Student: The target is the antitoxin of a RelE/RelB toxin-antitoxin system from Thermoactinomycetaceae. Its site spans helices, strands and loops, and the binder is a nanobody.

The target sequence is: MLMQPALSTDVRKNWSEFFDMVVRGKPQAVQRNRDLAMFIALPHMREILKRYRFTLEIIQEDDGSFTGELQEVDLMWNTDSIDQLKKILAQDLMEYARNYMEEFNLHFHSPNRRDHFPYVLHVLIHDNLVDIVKLIDGDLERT

The starting nanobody is: QVQLQESGGGLVQPGGSLRLSCAASGTTLSNRENGWYRQAPGKERELVASIFPRAGPAYAESVEGRFTISRDNVKNTLYLQMNSLKPEDTAMYYCRDWSSDSWGQGTQVTVSS

Backbone model:
Amino acid sequence: MLMQPALSTDVRKNWSEFFDMVVRGKPQAVQRNRDLAMFIALPHMREILKRYRFTLEIIQEDDGSFTGELQEVDLMWNTDSIDQLKKILAQDLMEYARNYMEEFNLHFHSPNRRDHFPYVLHVLIHDNLVDIVKLIDGDLERT
Amino acid sequence: QVQLQESGGGLVQPGGSLRLSCAASGTTLSNRENGWYRQAPGKERELVASIFPRAGPAYAESVEGRFTISRDNVKNTLYLQMNSLKPEDTAMYYCRDWSSDSWGQGTQVTVSS
Repeated sequence: MLMQPALSTDVRKNWSEFFDMVVRGKPQAVQRNRDLAMFIALPHMREILKRYRFTLEIIQEDDGSFTGELQEVDLMWNTDSIDQLKKILAQDLMEYARNYMEEFNLHFHSPNRRDHFPYVLHVLIHDNLVDIVKLIDGDLERT
Repeated sequence: QVQLQESGGGLVQPGGSLRLSCAASGTTLSNRENGWYRQAPGKERELVASIFPRAGPAYAESVEGRFTISRDNVKNTLYLQMNSLKPEDTAMYYCRDWSSDSWGQGTQVTVSS
């Protein structure tokens, strides 16, 4: 590893100094035996994750209802009320992100779910539904 | 008002097969992630299979290649085809709809020689 890790015993002895280095300085690697982990301040994580956004595509169905789909995570919703479509999809996205982490081993180790992880993590570092709606790009009237 | 009802469990010999069904009402399964969990006595529930609207299914390593999750959107029913059953597959099996955070009552699968 090109980044020099700190030993876990040294981090434990000097936790306050280490945490301050991460938050006010830079990302740090930590090693315990053969295991490596990284500590990254939330602002730096936001910078890494900022490109992971959702693309909404909308189709009007033969019965006049609307189907919206988030392309990056394959979530979809059908509704008669197009005005609520982004909000409903954002709610489903928050639930999926929570479920992904609740069942991380199954989702992350599945070939068709692994690529969802940075999107899932980007959702989870936000505080509320309004913030998640802002991650969804697309015109509600676009075909 | 959401109801999920599992069926299709039973007693089967090792190497046998069962097909579980989960009929849903009050929710539409086709638009969201759904899954099958199992719980053996004295153990925590574990997710064994999940399915998305368009993405392919995902499986726990312990059942991959033996179990197949599927969904019939017309019948609003989730299925689990279980082949090559082993004694360690013995458990109560539950379907779950994450969107409504709903569970069924479960169906017992017992694999015994």

How should I read the results?

Tutor: Both the structures and the outcomes are computed, not measured, so real binding may differ. Each mutant alters the nanobody and is compared with the running best. Numbering runs sequentially along each chain, not by an antibody scheme.

Student: What does R54Y do in CDR2?

Tutor: It is computed to be favorable and becomes the running best. The binder's Arg54 forms a salt bridge with target Glu69, whereas Tyr54 rests against target Met76, suggesting that an aromatic ring suits this nonpolar spot. Elsewhere, binder Glu33 and Trp98 gain hydrogen bonds to target Asn99 and Glu102, respectively, while binder Phe52 and Pro53 lose some packing.

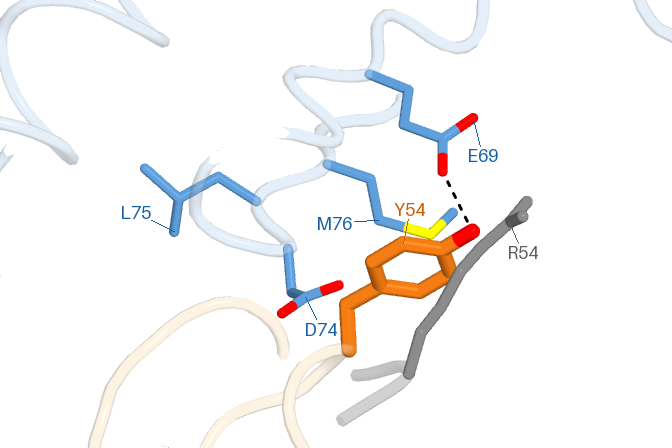
R54Y, with the old side chain in gray, the new one in orange, and target Glu69, Asp74, Leu75 and Met76 in blue. The close-ups each come from a single predicted structure, whose polar contacts are dashed; the description keeps to bonds found in a majority of the models.

Student: What about Y54N, G56E and A58W together?

Tutor: This mutant is far less likely to bind, by the model, and is set aside. In the running best, Tyr54 touches target Met76, the Gly56 backbone bonds to target Arg113, and Ala58 sits against target Leu106 and Arg113. The mutant cannot be placed reliably. Crowding at two small residues is plausible, but the three effects cannot be separated.

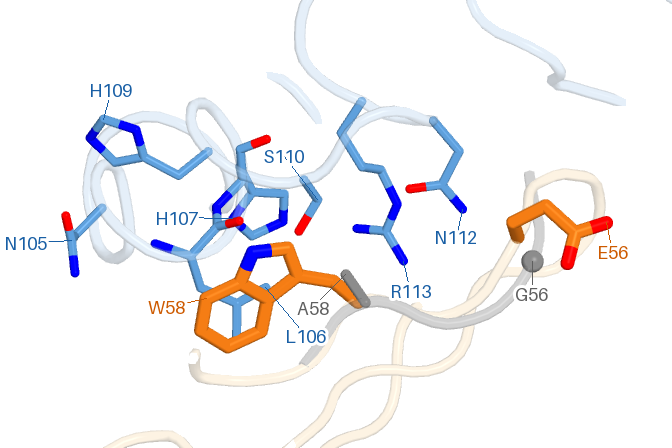
A58W and G56E laid onto the earlier design's pose, near target Leu106, Asn112 and Arg113.

Student: And F52Y, also in CDR2?

Tutor: By the model, it makes binding more likely, so it is carried forward with R54Y. Either ring lies against target Leu75 and Tyr96, and binder Ser50 picks up a backbone hydrogen bond to target Arg113. The added hydroxyl has no evident partner, so the benefit may come from a subtle settling of the loop.

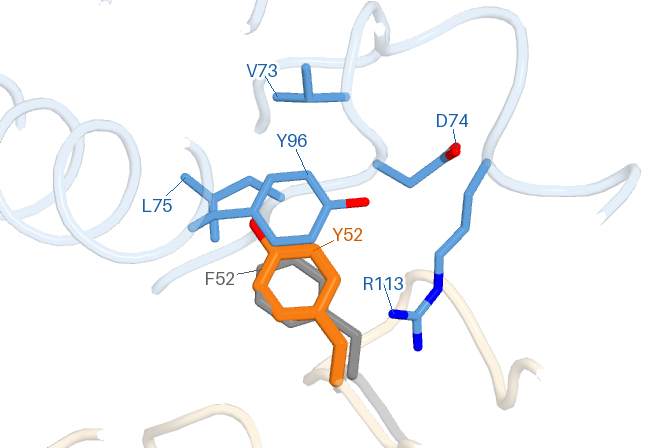
F52Y beside target Leu75, Tyr96 and Arg113.

Student: How does E33A in CDR1 fare?

Tutor: It is computed to be strongly unfavorable, and Glu33 stays. That glutamate reaches well into the target, forming a salt bridge with Arg113, hydrogen bonding to Asn99 and His107, and leaning on Tyr96. Alanine only grazes target Glu95 and Asn99, and binder Ser50 also loses its bonds to target Arg113. New hydrogen bonds from binder Tyr52 and Tyr54 apparently cannot replace this polar network.

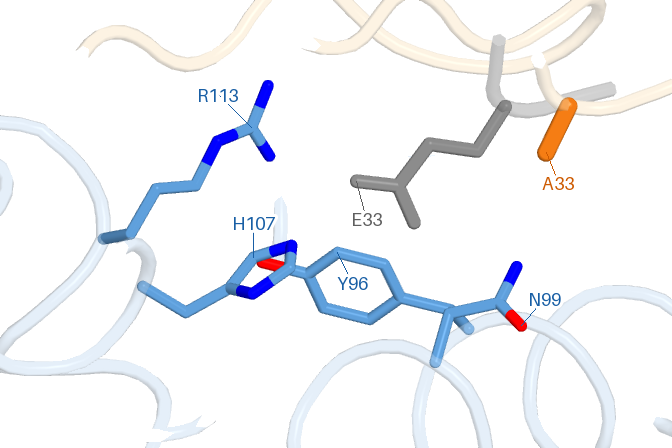
E33A with target Tyr96, Asn99, His107 and Arg113.

Student: What happens with G56S?

Tutor: Binding becomes much less likely, by the model, so glycine is retained. The binder's Gly56 hydrogen bonds through its backbone to target Arg113, while the serine mutant has no dependable predicted arrangement. Glycine allows backbone angles and close approaches that other residues resist, and this loop may need that freedom.

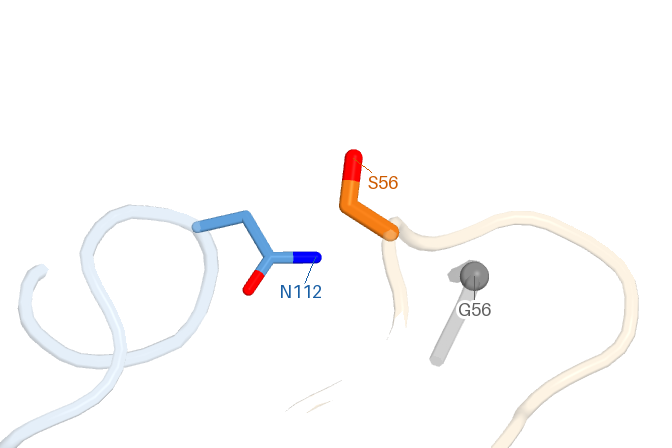
G56S next to target Asn112.

Student: What does Y52W do?

Tutor: This mutation is computed to be unfavorable, and the running best keeps Tyr52. Tryptophan meets the same target residues as tyrosine, Leu75 and Tyr96. The larger ring finds no new partner here, but the contacts do not explain the decline.

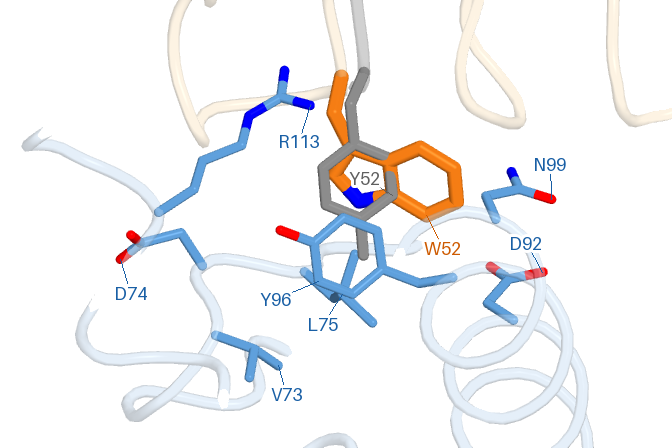
Y52W among target Leu75, Asp92, Tyr96 and Arg113.

Student: And E33S?

Tutor: The model makes this mutant far less likely to bind, and it is dropped. It has no trustworthy position on the target. Serine can hydrogen bond, but it is short and neutral. Taken with alanine, this suggests that the binder needs glutamate's reach, its charge, or both to engage target Asn99, His107 and Arg113.

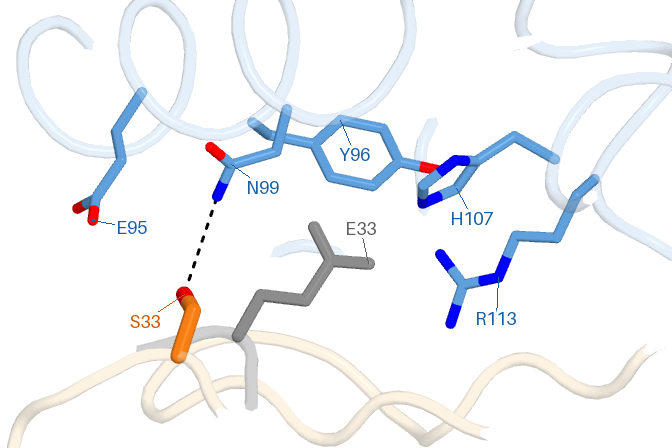
E33S with target Tyr96, Asn99, His107 and Arg113.

Student: How about Y52I?

Tutor: It is computed to be roughly neutral, so Tyr52 remains. Isoleucine keeps the contact with target Tyr96 and trades target Leu75 for Arg113. A branched nonpolar side chain seems able to stand in for the ring in this setting.

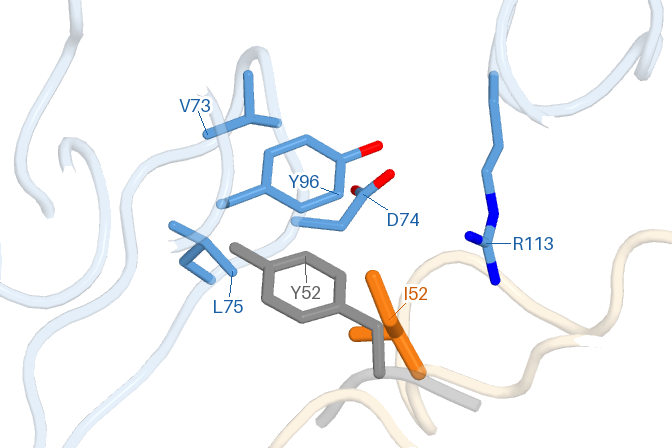
Y52I beside target Leu75, Tyr96 and Arg113.

Student: What comes of combining N31W, R32Y and A55K?

Tutor: The combination is computed to be highly unfavorable and is not kept. In the running best, Asn31 rests on target Trp77, Arg32 pairs with target Asp92 and Glu95, and Ala55 touches target Asp74 while making a backbone bond to target Asn112. No reliable complex emerges for the mutant. Losing the arginine's salt bridges could matter, as could bringing lysine near target Arg113, but neither is isolated.

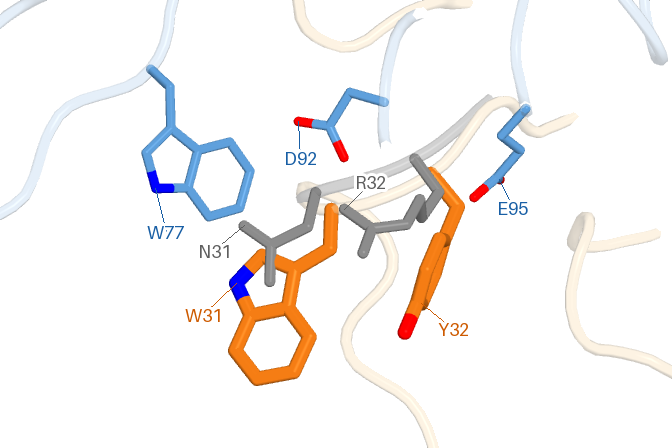
R32Y and N31W laid onto the earlier design's pose, near target Trp77, Asp92 and Glu95.

Student: And N31L with the CDR3 mutations W98L and S99Y?

Tutor: This mutant is much less likely to bind, by the model, and the running best stands. Binder Leu31 and Leu98 still touch target Trp77 and Asn99, and binder Tyr99 lies against target Glu95, which serine only brushes. However, the binder loses the Trp98 hydrogen bond to target Glu102, the Arg32 salt bridge to target Glu95, and the Glu33 bond to target Asn99. These polar losses may outweigh a new salt bridge from binder Arg96 to target Glu103.

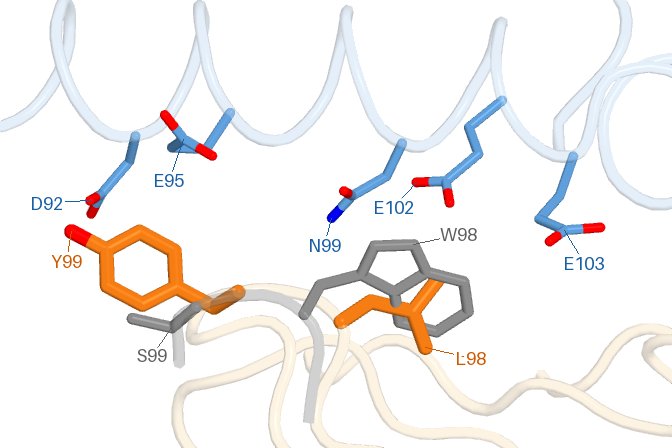
W98L and S99Y with target Glu95, Asn99 and Glu102.

Student: What about N31D, A55K and A58I?

Tutor: Together they are computed to be very unfavorable, and none is retained. The original residues contact target Trp77, Asp74, Asn112, Leu106 and Arg113, but the mutant's placement is too uncertain for comparison. Both mutants containing A55K fare badly, which casts suspicion on lysine without proving it responsible.

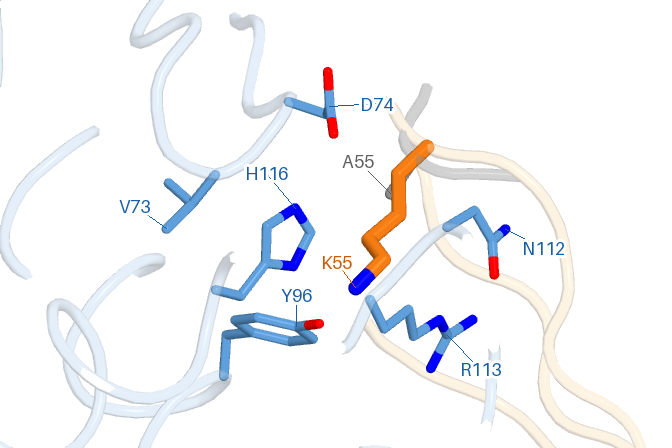
A55K laid onto the earlier design's pose, near target Asp74, Asn112, Arg113 and His116.

Student: How do A55M, W98M and S99T fare?

Tutor: This mutant is more likely to bind, by the model, and all three mutations join the running best. Where binder Ala55 packs only against target Asp74, Met55 also reaches target Leu75, Tyr96, Arg113 and His116, though the backbone bond to target Asn112 goes. Its flexible chain appears to fill a pocket. Binder Met98 stays against target Asn99 but gives up the bond to target Glu102, and binder Thr99 packs and hydrogen bonds with target Glu95. The credit belongs to the set.

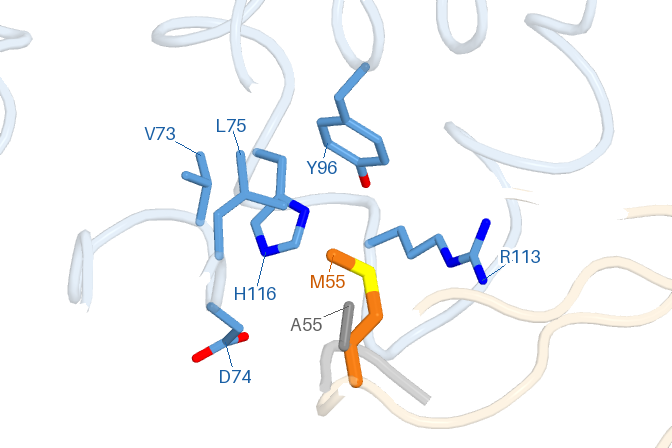
A55M among target Asp74, Leu75, Tyr96, Arg113 and His116.

Student: What does Y52W do on this background?

Tutor: Here it is computed to be favorable, and it is carried forward. Binder Trp52 keeps target Leu75 and Tyr96 and now extends to target Asp92 and Glu95. Binder Arg32 adds packing on that glutamate, while binder Gly56 and Ala58 lose contacts with target Asn112 and Leu106. The same mutation is unfavorable earlier, so the intervening changes presumably let the larger ring sit differently.

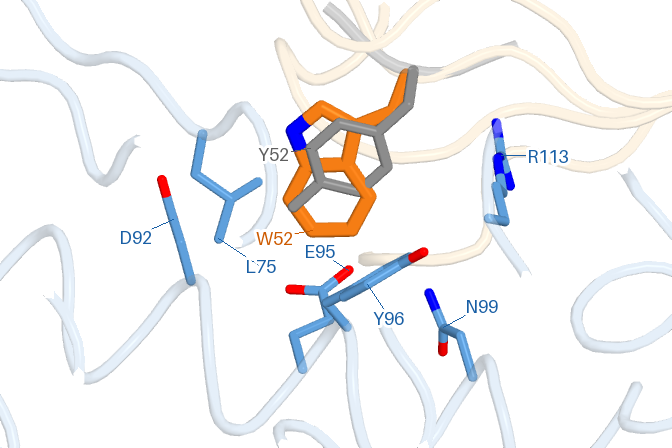
Y52W with target Leu75, Asp92, Glu95 and Tyr96.

Student: What about R32S, E33S and Y54R?

Tutor: By the model, they leave the nanobody far less likely to bind, so they are discarded. There is no credible docked structure. The serines remove the charges that pair with target Asp92, Glu95 and Arg113. Binder Tyr54, which by now hydrogen bonds to target Glu69 and packs against it, Asp74 and Met76, is also gone. E33S is very damaging alone earlier and might suffice here.

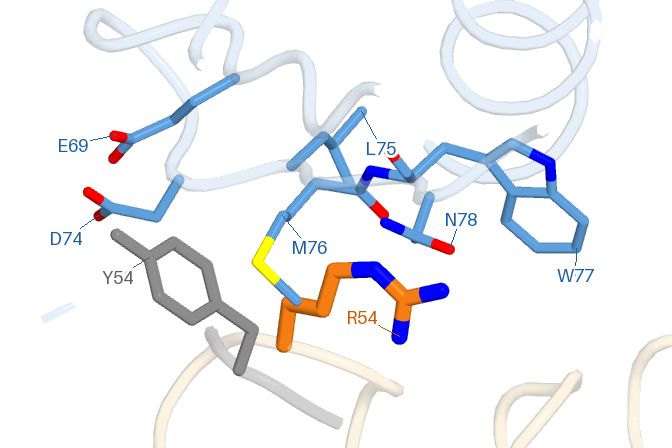
Y54R laid onto the earlier design's pose, near target Glu69, Asp74 and Met76.

Student: And R96N in CDR3?

Tutor: It is computed to be strongly unfavorable, so Arg96 stays. The arginine forms a salt bridge with target Glu102, whereas the shorter, neutral asparagine holds no lasting contact. Binder Arg32 also loses target Glu95, and binder Glu33 loses its bond to target Asn99. Some contacts appear elsewhere, but the pattern suggests that this charge pair steadies the wider interface.

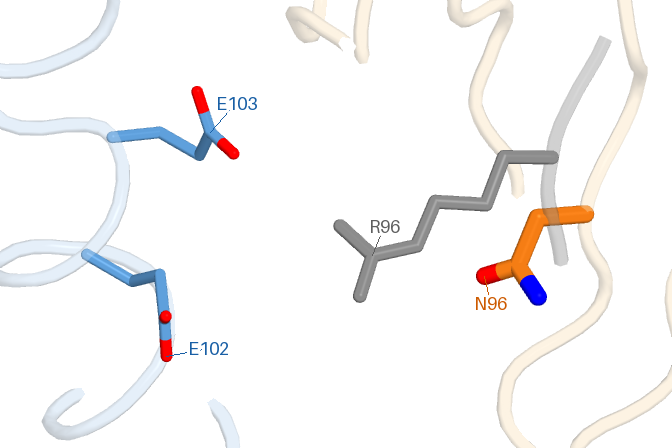
R96N near target Glu102 and Glu103.

Student: What does P57E change?

Tutor: The mutant is about as likely to bind, by the model, and Pro57 is kept. Both residues make a backbone hydrogen bond to target Asn112, and in the mutant, Ala58 regains target Leu106. A contact through the main chain may explain why this swap matters little.

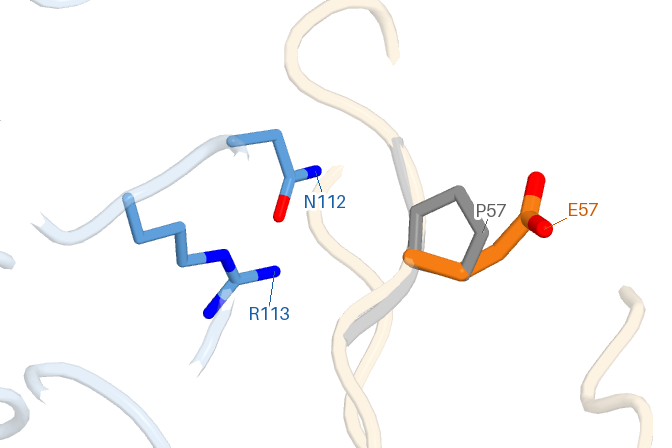
P57E beside target Asn112 and Arg113.

Student: How about Y54R, M55Y and T99V?

Tutor: That set is computed to be highly unfavorable and is not adopted. Without a reliable pose, I can only reason from the old contacts. Arginine removes the ring lying on target Met76, tyrosine may be too rigid for the pocket by target Tyr96 and His116, and valine lacks the hydroxyl that threonine offers target Glu95. Any of these could contribute.

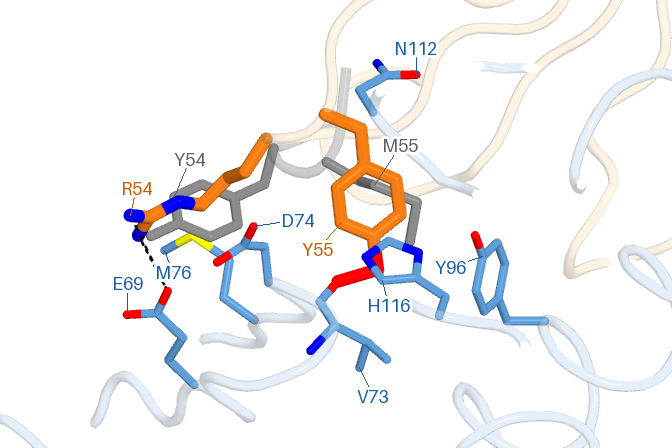
M55Y and Y54R with target Glu69, Asp74, Met76, Tyr96 and His116.

Student: And E33Q, Y54W and M55F?

Tutor: Binding is much less likely, by the model, and the running best is unchanged. The prediction settles on no convincing complex. Glutamine has glutamate's length but cannot form its salt bridge with target Arg113, and the bulkier rings may fit poorly around target Asp74 and Met76. Their separate effects are unknown.

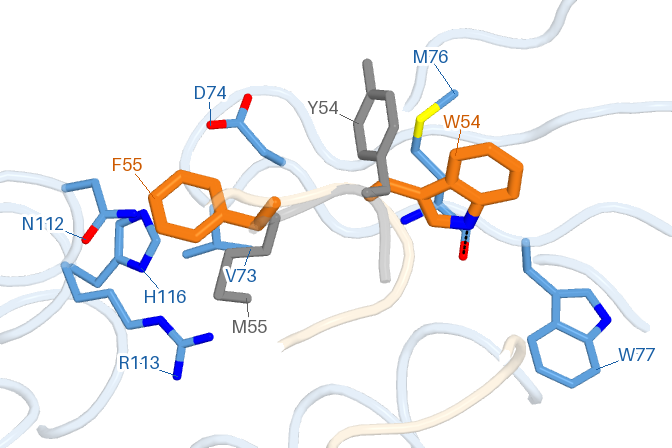
M55F and Y54W with target Asp74, Met76, Arg113 and His116.

Student: Which design comes out best overall?

Tutor: The one carrying F52W, R54Y, A55M, W98M and S99T relative to the start. It is far more likely to bind than the starting nanobody, by the model, and its interface is predicted with confidence.

Its sequence is: QVQLQESGGGLVQPGGSLRLSCAASGTTLSNRENGWYRQAPGKERELVASIWPYMGPAYAESVEGRFTISRDNVKNTLYLQMNSLKPEDTAMYYCRDMTSDSWGQGTQVTVSS

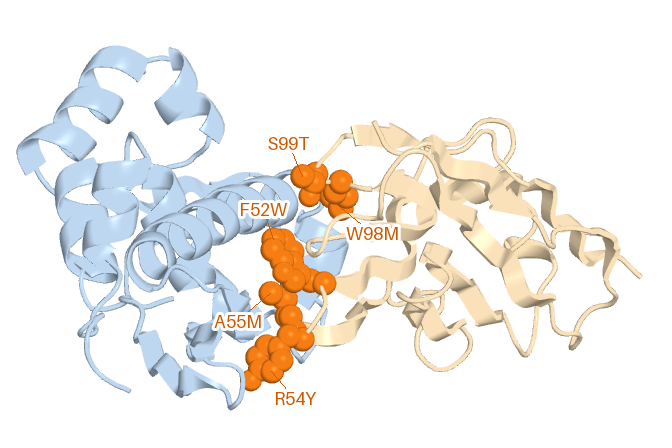
The whole final complex, with the target in pale blue, the binder in pale orange, and side chains that differ from the start as orange spheres.

Student: So what does this target want from a binder?

Tutor: The predictions favor matched charges on long side chains: binder Glu33 facing target Arg113, Asn99 and His107, and binder Arg96 facing target Glu102. Single mutations support both. Binder Arg32 pairs with target Asp92 and Glu95, though its contribution is never isolated.

In CDR2 they favor close packing, with Tyr54 over target Met76 and a large hydrophobic residue at 52 against target Leu75 and Tyr96. Tryptophan is preferred there only once the binder has Met55, Met98 and Thr99. That group puts a flexible nonpolar chain in the pocket by target His116 and a small hydroxyl at target Glu95. The binder's framework residues Tyr37 and Leu47 meet target Glu103 but are never varied.

The predictions argue against short, neutral residues at binder positions 33 and 96, and against replacing Gly56 even with serine. More tentatively, since the evidence comes from combined mutations, they disfavor lysine or aromatic rings at binder position 55 and bulky side chains at 58.